Side-chain swaps in an antibody Fv designed against NifT

The target is the putative nitrogen fixation protein NifT from Gammaproteobacteria, or possibly one domain of it. The site consists of two loop stretches and a little of one strand.

Target sequence: MANIILRQRADGMHCYIAKKDLEAKVTFLEFDRPDYWGGRIELESGQDWFIAPLTARPAFPVTLRAKKCES

Starting Fv: VH: QVQLVQSGAEVKKPGSSVKVSCKASGYTSTRVLMNWVRQAPGQGLEYLGIIPFYYGDTNYNEKFKGRVTITADKSTSTAYMELSSLRSEDTAVYYCARQEIGRYLTLEADWVWGQGTMVTVSS VL: DVVMTQSPLSLPVTLGQPASISCRSSQSLLYSNGDLFLYWFQQRPGQSPRRLIYQASNRFSGVPDRFSGSGSGTDFTLKISRVEAEDVGVYYCMQSLQQPYTFGQGTKLEIK

Folding the sequences together gives this model.
């Protein structure tokens, strides 16, 4: 589990991973609904992360706990 | 076809609590949420709250100010709604409704309603 | 809370004729991805509500094609192209863009 920061930018959503000092564009979000938001996120870097879904879309920027997906 | 079976009708005194159960015949998954809605006699629908079976926080209608508690047991596919400090205006049919978010690119959000549970609050 | 206003509240219709029910929201129901978060439900006399339309215009599985939904922003419409006797009941719109979800007051459809 790690803290990630999600931000909206003019070119889309970006994910910052503090432990790795890495920032990458989000290319996919599993649940993108006003009533259920999160799940698997896929980054332009090739990494996949998981956010336990929320029952509302968060305000950005947001810091969330996420788990890196293994494949 | 998923079916929801709710617990039976209840007659309660003011100041007491009621707990309604709702058992779904289908599976649970990360895409399944349970909604609770009520309908006073001759009136429209009023939303109480929602609980996902796996992830995420329960959301409540602020109108009920901590009088409502919604819980779920994913192992039995059962959700519960408890309303405390009952008043006569809480007399209503209470419905559960199972929402399933569509898979992949499908946008279909299935909604299946329970049969309703009549709760009567009288002195 | 998002206020949902339906009109008319009572809708007498002749069998075989079209029916139109309006639903207006106090704020846009448009989500950031372009989807509209509005449902329509039907409640026949003495029954639980049942699903009709999701995301303003999509029929749930098993809903007859005489039911159609449309609209954008704050103005939404449910249409029944040819009313049948089984369509008698109360119709509700519901928004799911913002908690708590809120319903319109209901439109009671009756046969003249």
């Amino acid at each position: 589990m790690a803290n990630i920061i999600l931000r909206q930018r003019a070119d889309g959503m970006h994910c910052y991973i503090a432990k790795k000092d890495l920032e990458a564009k989000v290319t996919f979000l599993e649940f993108d609904r006003p009533d259920y938001w999160g799940g698997r996120i896929e980054l332009e870097s090739g990494q996949d992360w998981f956010i336990a879904p929320l029952t509302a879309r968060p305000a950005f920027p947001v810091t969330l706990r996420a788990k890196k997906c293994e494949s | 076809q998923v079916q929801l079976v709710q617990s039976g009708a209840e007659v309660k005194k003011p100041g007491s609590s009621v707990k309604v159960s709702c058992k779904a015949s289908g599976y649970t998954s990360t895409r399944v949420l349970m909604n609770w809605v009520r309908q006073a006699p001759g009136q429209g629908l009023e939303y109480l709250g929602i609980i996902p079976f796996y992830y995420g926080d329960t959301n409540y209608n602020e109108k009920f100010k901590g009088r409502v508690t919604i819980t779920a047991d994913k192992s039995t596919s059962t959700a519960y709604m408890e309303l405390s400090s009952l008043r006569s205006e809480d007399t209503a049919v209470y419905y559960c409704a199972r929402q399933e978010i569509g898979r992949y690119l499908t946008l279909e959000a299935d909604w299946v309603w329970g049969q309703g549970t009549m709760v009567t609050v009288s002195s | 809370d998002v206020v949902m206003t339906q009109s008319p509240l009572s809708l007498p219709v002749t069998l075989g004729q079209p029916a139109s029910i309006s639903c207006r929201s106090s704020q846009s129901l448009l989500y950031s991805n372009g989807d509209l978060f509005l449902y329509w439900f039907q409640q026949r006399p003495g029954q639980s509500p049942r699903r009709l339309i999701y995301q303003a215009s999509n029929r749930f599985s098993g809903v007859p094609d005489r039911f159609s939904g449309s609209g954008s922003g704050t103005d939404f419409t449910l249409k029944i192209s040819r009313v049948e006797a089984e369509d008698v009941g109360v119709y509700y719109c519901m928004q799911s863009l913002q908690q708590p979800y809120t319903f319109g007051q209901g439109t009671k459809l009756e046969i003249k």

All structures and binding outcomes here are computed predictions, and none is measured. Binder residues are marked HC (heavy chain) or LC (light chain) and numbered sequentially along each chain; unmarked residues belong to the target. Each mutant is compared with the baseline, the best design so far.

1. Q: What do HC P52T, HC G56F, HC Q99Y and LC Y31D do together? A: Computed binding falls sharply. In the baseline, HC P52 touches Y36 and T55, HC G56 and HC Q99 hydrogen-bond to P53 and D35 respectively, and LC Y31 lies against D32, R33, P34 and R57. The mutant cannot be placed reliably, and no single swap can be blamed.

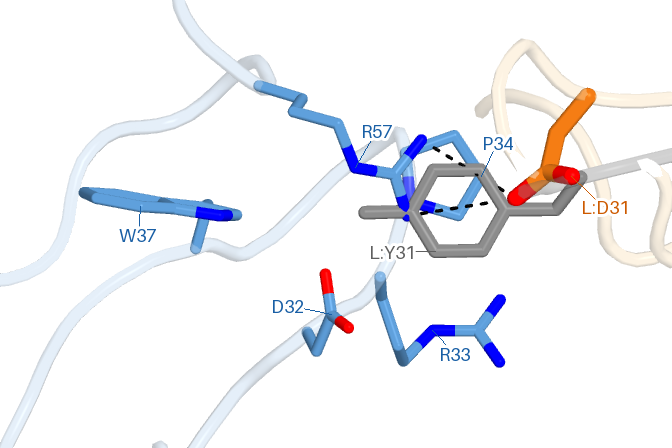
LC Y31D near D32, R33, P34 and R57, with the old side chain gray, the new one orange and target residues blue. Here and below, any dashes link polar atoms that lie close in one sampled model; the text goes by what most predictions agree on, which may be fewer bonds.

2. Q: How does HC I101V, in CDR-H3, fare? A: It ranks higher and becomes the baseline. Valine keeps the contacts with R33 and Y36 and adds F31, while HC R103 reaches F28 and the E30 backbone. The smaller side chain may let the loop settle closer, although some contacts with T55 are lost.

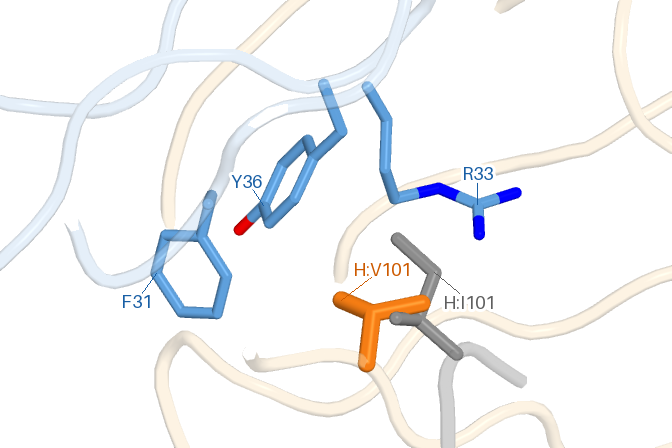
HC I101V beside F31, R33 and Y36.

3. Q: What follows from HC V101F, LC Y31E and LC S96Y? A: The mutant ranks far lower, with no dependable pose. Aromatic rings may crowd R33, which HC V101 contacts and LC S96 grazes. Glutamate also replaces a ring that hydrogen-bonds to D32 and R57, and might repel D32.

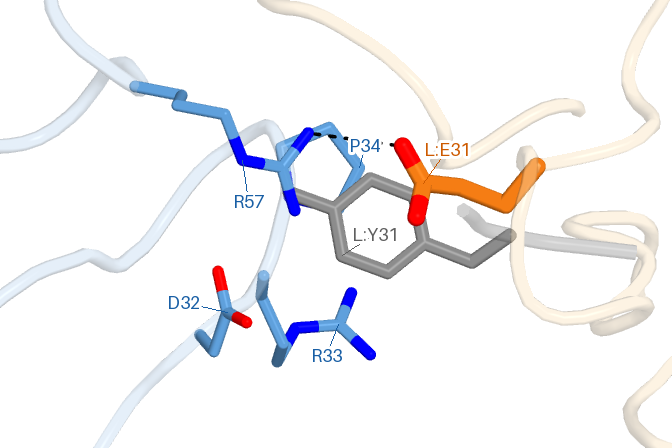
LC Y31E with D32, R33, P34 and R57.

4. Q: What about HC P52A alone, in CDR-H2? A: It is expected to be a weaker binder. Alanine still touches Y36, but HC T30 loses its backbone hydrogen bond to Y36, and HC V101 leaves R33. Despite new contacts with E30, losing proline's rigidity may unsettle this arrangement.

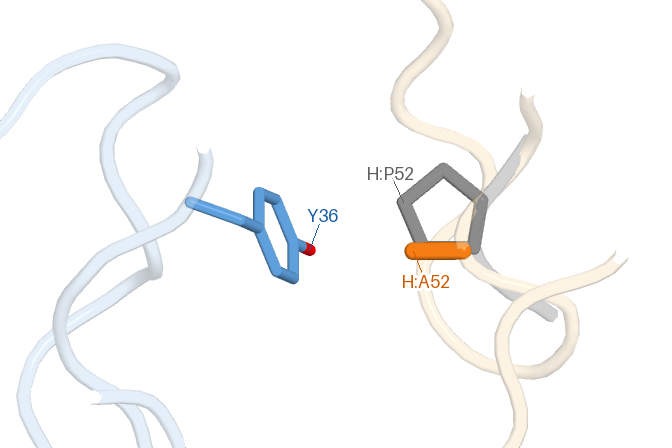
HC P52A at Y36, with the old binder overlaid on the new pose.

5. Q: How do HC Y55W, LC Y31N and LC F37D fare? A: By the model, the mutant is much less likely to bind, and its placement is uncertain. Baseline HC Y55 rests on F50, A52 and P53, while both LC rings cover R33 and P34. Replacing those two rings with small polar groups plausibly costs packing.

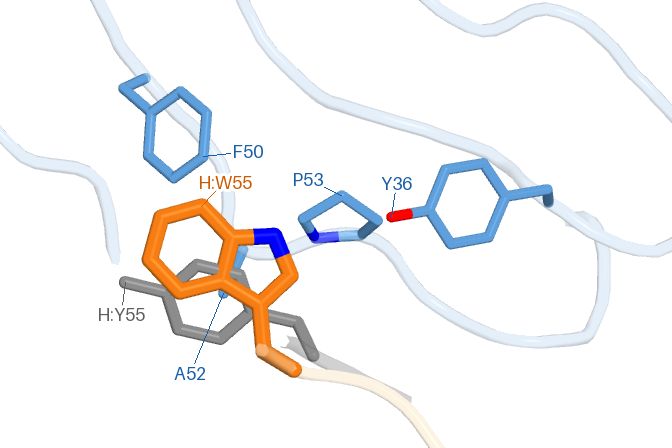
HC Y55W overlaid on the earlier pose, near Y36, F50, A52 and P53.

6. Q: What comes of HC G102P, HC T106N and LC F37Y? A: Computed binding goes down. LC Y37 keeps P34 but not R33, and HC position 106 makes no lasting contact. HC R103 loses its backbone bond to E30, perhaps because the adjacent proline reshapes the loop.

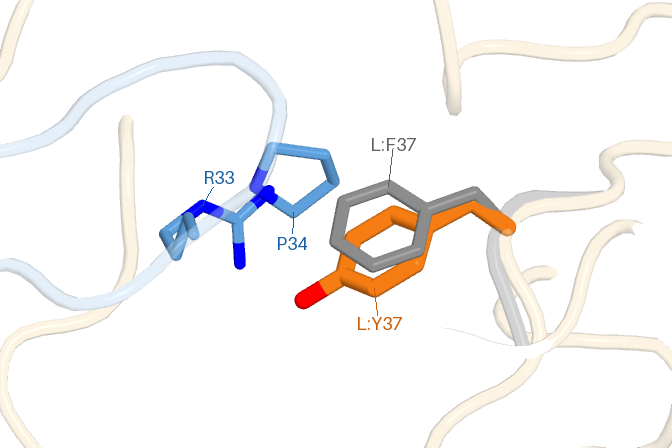
LC F37Y by R33 and P34, with the old binder overlaid on the new pose.

7. Q: What about HC L107E, LC F37Y and LC L97Y? A: This mutant is superior by the score, and all three swaps carry forward. Both tyrosines preserve the packing against P34, and HC E107 has no stable partner. HC Y55 gains a backbone hydrogen bond to Y36 as HC T30 loses one. This comparison cannot divide the credit.

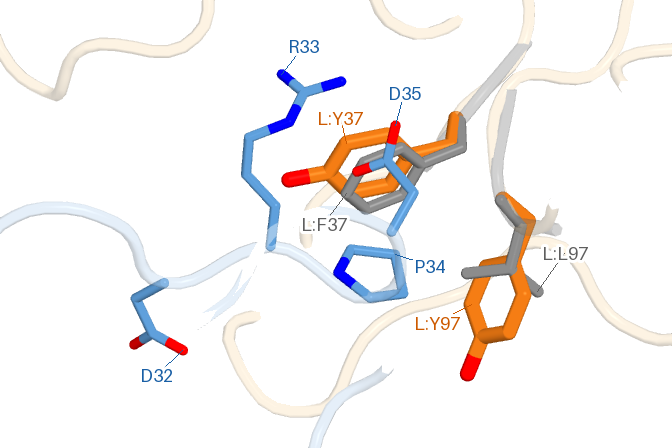
LC F37Y and LC L97Y near R33 and P34, with the old binder overlaid on the new pose.

8. Q: What does the reversal LC Y97L, in CDR-L3, do? A: It ranks far lower. Leucine still touches P34, but the backbone bond to Y36 returns from HC Y55 to HC T30. Tyrosine therefore matters in this baseline, possibly because its broad ring against proline helps orient the whole Fv.

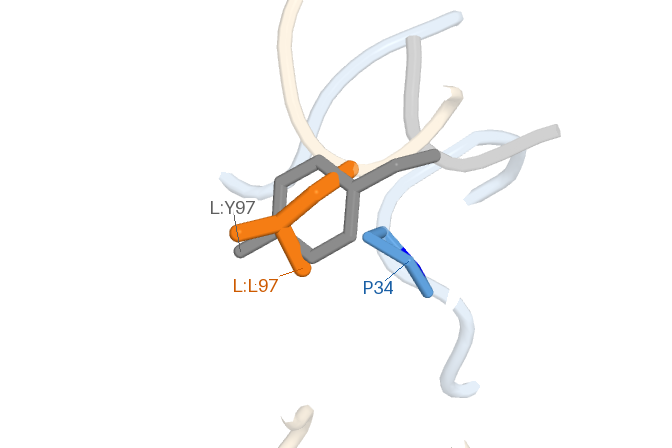
LC Y97L beside P34.

9. Q: How does HC D110Y, in CDR-H3, fare? A: Computed binding goes up, giving a new baseline. Neither side chain contacts the target steadily, so the effect is probably indirect. HC P52 regains Y36, while HC R103 and LC Q99 hydrogen-bond to the backbones of L29 and D35, respectively.

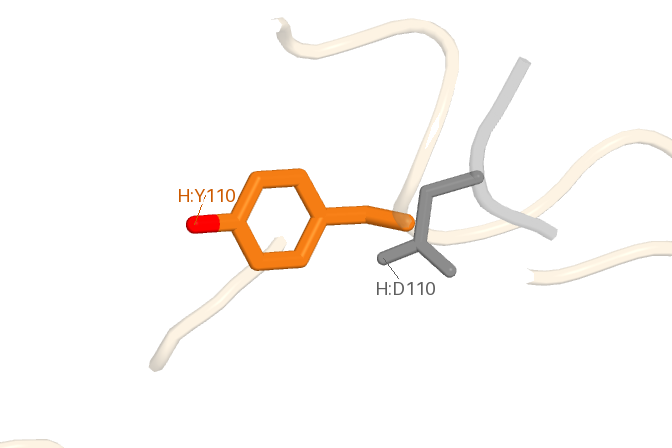
HC D110Y, with no target residue near enough to draw.

10. Q: What follows from HC P52A, HC T106D and HC A109E? A: A much weaker binder is expected. HC E109 forms a salt bridge with R33, HC A52 retains Y36, and HC D106 finds no partner. However, HC Y55 loses its bond to Y36 and HC V101 its packing there, which may outweigh the new charge pair.

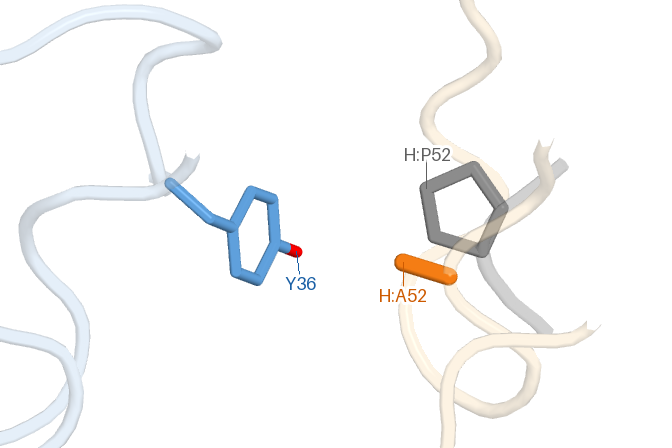
HC P52A next to Y36.

11. Q: What do HC T30L, HC Y55N, HC R103L and LC Y97F do? A: The mutant is inferior by the score. HC N55 gives up F50 and Y36, and HC L103 keeps F28 but loses the bond to L29. LC F97 still meets P34, and HC L30 stays unengaged. The lost ring at HC position 55 is one plausible cause.

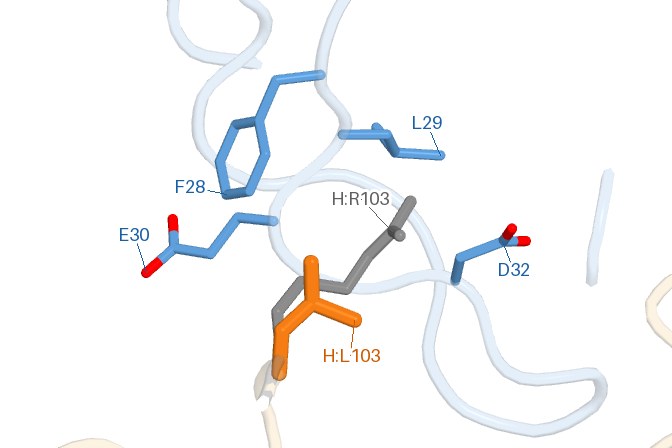
HC R103L with F28, L29, E30 and D32.

12. Q: What about HC W111F? A: Computed binding is essentially unchanged, and the baseline stays. Neither ring at this CDR-H3 position makes lasting contact with the target.

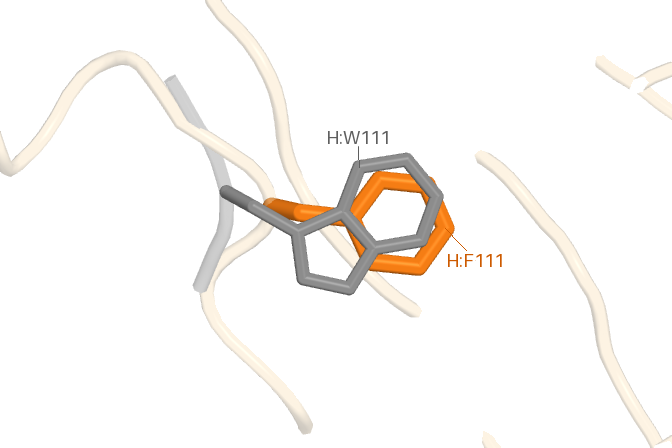
HC W111F, with no target residue within drawing range.

13. Q: How do HC M34F, HC P52A, HC G102P and LC Y101R fare? A: The mutant ranks higher and becomes the baseline. The pose shifts: HC I50 meets T55, HC Y55 regains A52, and HC T30 takes back the bond to Y36. The swapped residues themselves touch the target lightly at most, and LC R101 loses tyrosine's hydrogen bond to D35. HC P52A and HC G102P both appear in earlier, lower-ranking mutants, so their effects may depend on context.

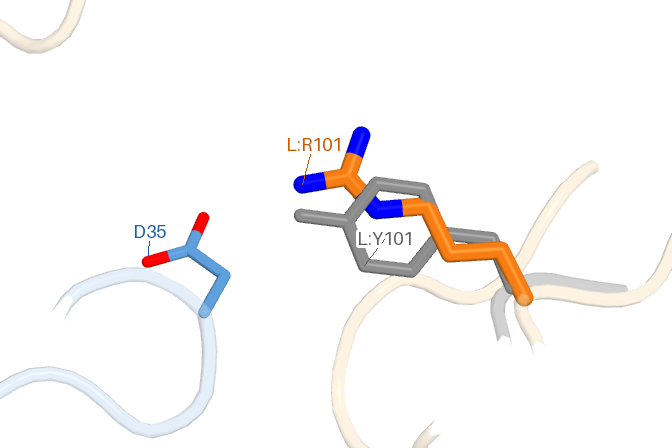
LC Y101R near D35, with the old binder overlaid on the new pose.

14. Q: What comes of HC Y55F, LC Y37V and LC R101K? A: The mutant ranks about level and is not kept. HC F55 retains F50, A52 and P53, suggesting that the ring matters more than the hydroxyl. LC K101 forms a salt bridge with D35, and LC V37 keeps only P34. Possibly offsetting the gain, LC Y31 loses its bond to R57 and LC Y97 leaves P34.

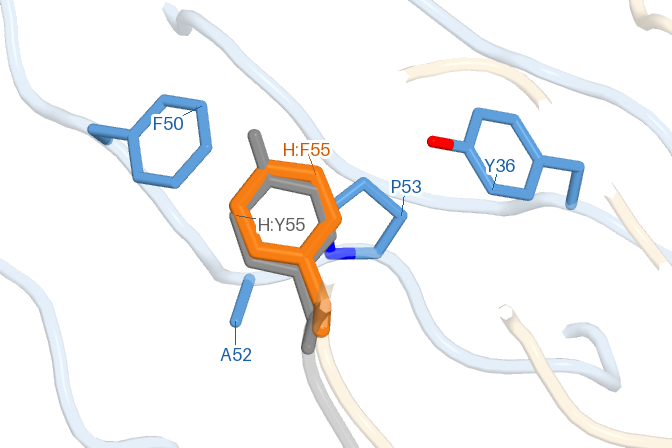
HC Y55F with Y36, F50, A52 and P53.

15. Q: What do HC L33N, HC Y55N, HC D57A and LC Y97H do? A: Binding becomes far less likely, by the model. The asparagines find backbone hydrogen bonds but surrender packing against Y36 and F50. Alanine removes aspartate's bonds to T55, HC N59 loses its own, and histidine only brushes P34. These combined losses probably explain the drop.

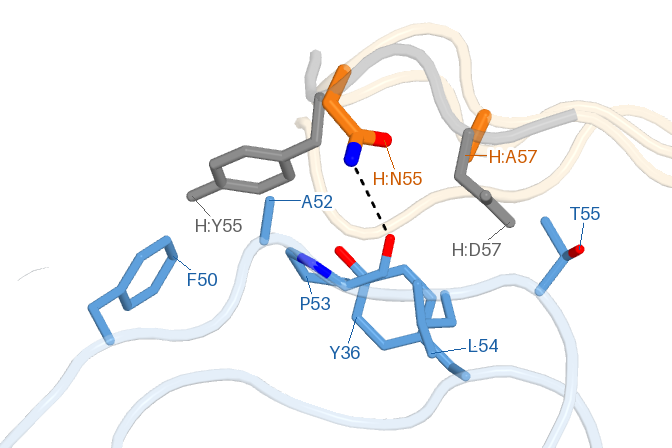
HC Y55N and HC D57A near F50, P53, L54 and T55.

16. Q: What about HC T106S, LC L30V and LC Y37M? A: Expected binding is similar, so the baseline stands. The first two positions lack steady target contacts, and methionine keeps P34 while releasing D35. HC L33, HC Q99 and LC R101 engage D35 instead, while LC Y31 loses its R57 bond and LC Y97 its P34 contact.

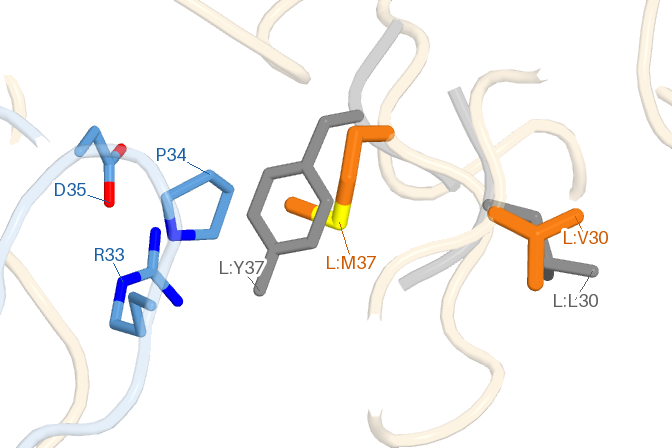
LC Y37M and LC L30V with R33, P34 and D35.

17. Q: How does HC T58Y, in CDR-H2, fare? A: The ranking hardly moves, and the swap is not kept. Both residues merely graze T55, so the added ring appears to find nothing new.

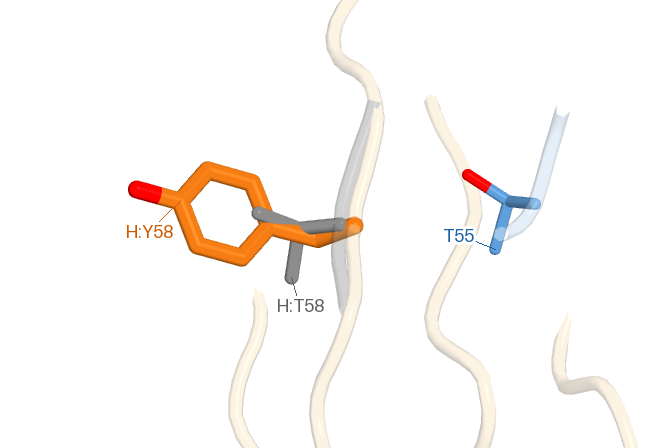
HC T58Y beside T55.

18. Q: What does LC Y37M do alone, in CDR-L1? A: Computed binding holds about steady, leaving the baseline in place. The contact changes match those of mutant 16, which ties them to the methionine. Gains around D35 seem to balance the losses.

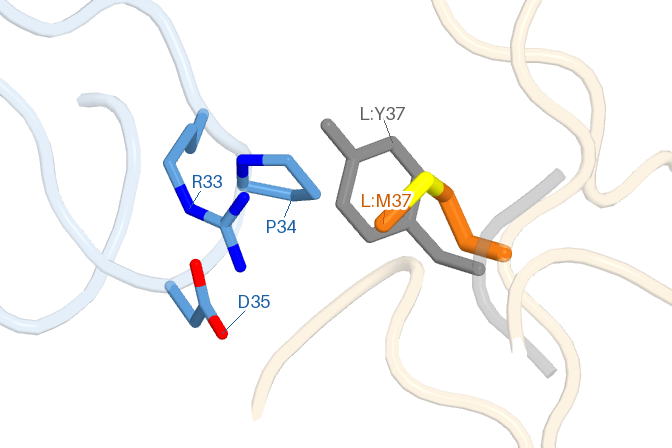
LC Y37M near R33, P34 and D35.

The best design is mutant 13, which ranks far above the start and has a confidently predicted interface. It carries HC M34F, HC P52A, HC I101V, HC G102P, HC L107E, HC D110Y, LC F37Y, LC L97Y and LC Y101R.

Final Fv: VH: QVQLVQSGAEVKKPGSSVKVSCKASGYTSTRVLFNWVRQAPGQGLEYLGIIAFYYGDTNYNEKFKGRVTITADKSTSTAYMELSSLRSEDTAVYYCARQEVPRYLTEEAYWVWGQGTMVTVSS VL: DVVMTQSPLSLPVTLGQPASISCRSSQSLLYSNGDLYLYWFQQRPGQSPRRLIYQASNRFSGVPDRFSGSGSGTDFTLKISRVEAEDVGVYYCMQSYQQPRTFGQGTKLEIK

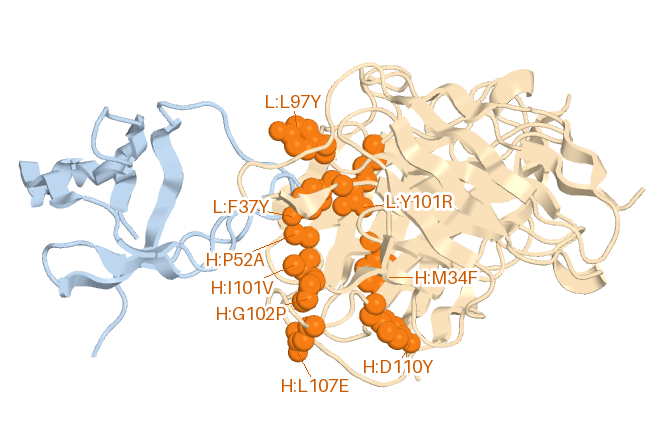
The final complex, with the target pale blue, the binder pale orange and the changed side chains as orange spheres.

The predictions favor aromatic cover around target P34. LC Y31 packs there and hydrogen-bonds to D32 and R57, and tyrosine clearly beats leucine at LC position 97, while LC position 37 also accepts methionine. They favor compact HC V101 against F31, R33 and Y36, with hydrophobic HC L33 also on Y36. The other half of the site appears to suit a tyrosine or phenylalanine ring at HC position 55, over F50, A52 and P53, and polar HC D57 and HC N59 bonding to T55. Away from direct contact, tyrosine outranks aspartate at HC position 110.

The predictions disfavor acidic or small polar replacements for LC Y31, asparagine at HC position 55, a bulky ring at HC position 101 and alanine at HC position 57, although each of these is seen only alongside other swaps. They also give no reason to trade existing packing and hydrogen bonds for a new salt bridge.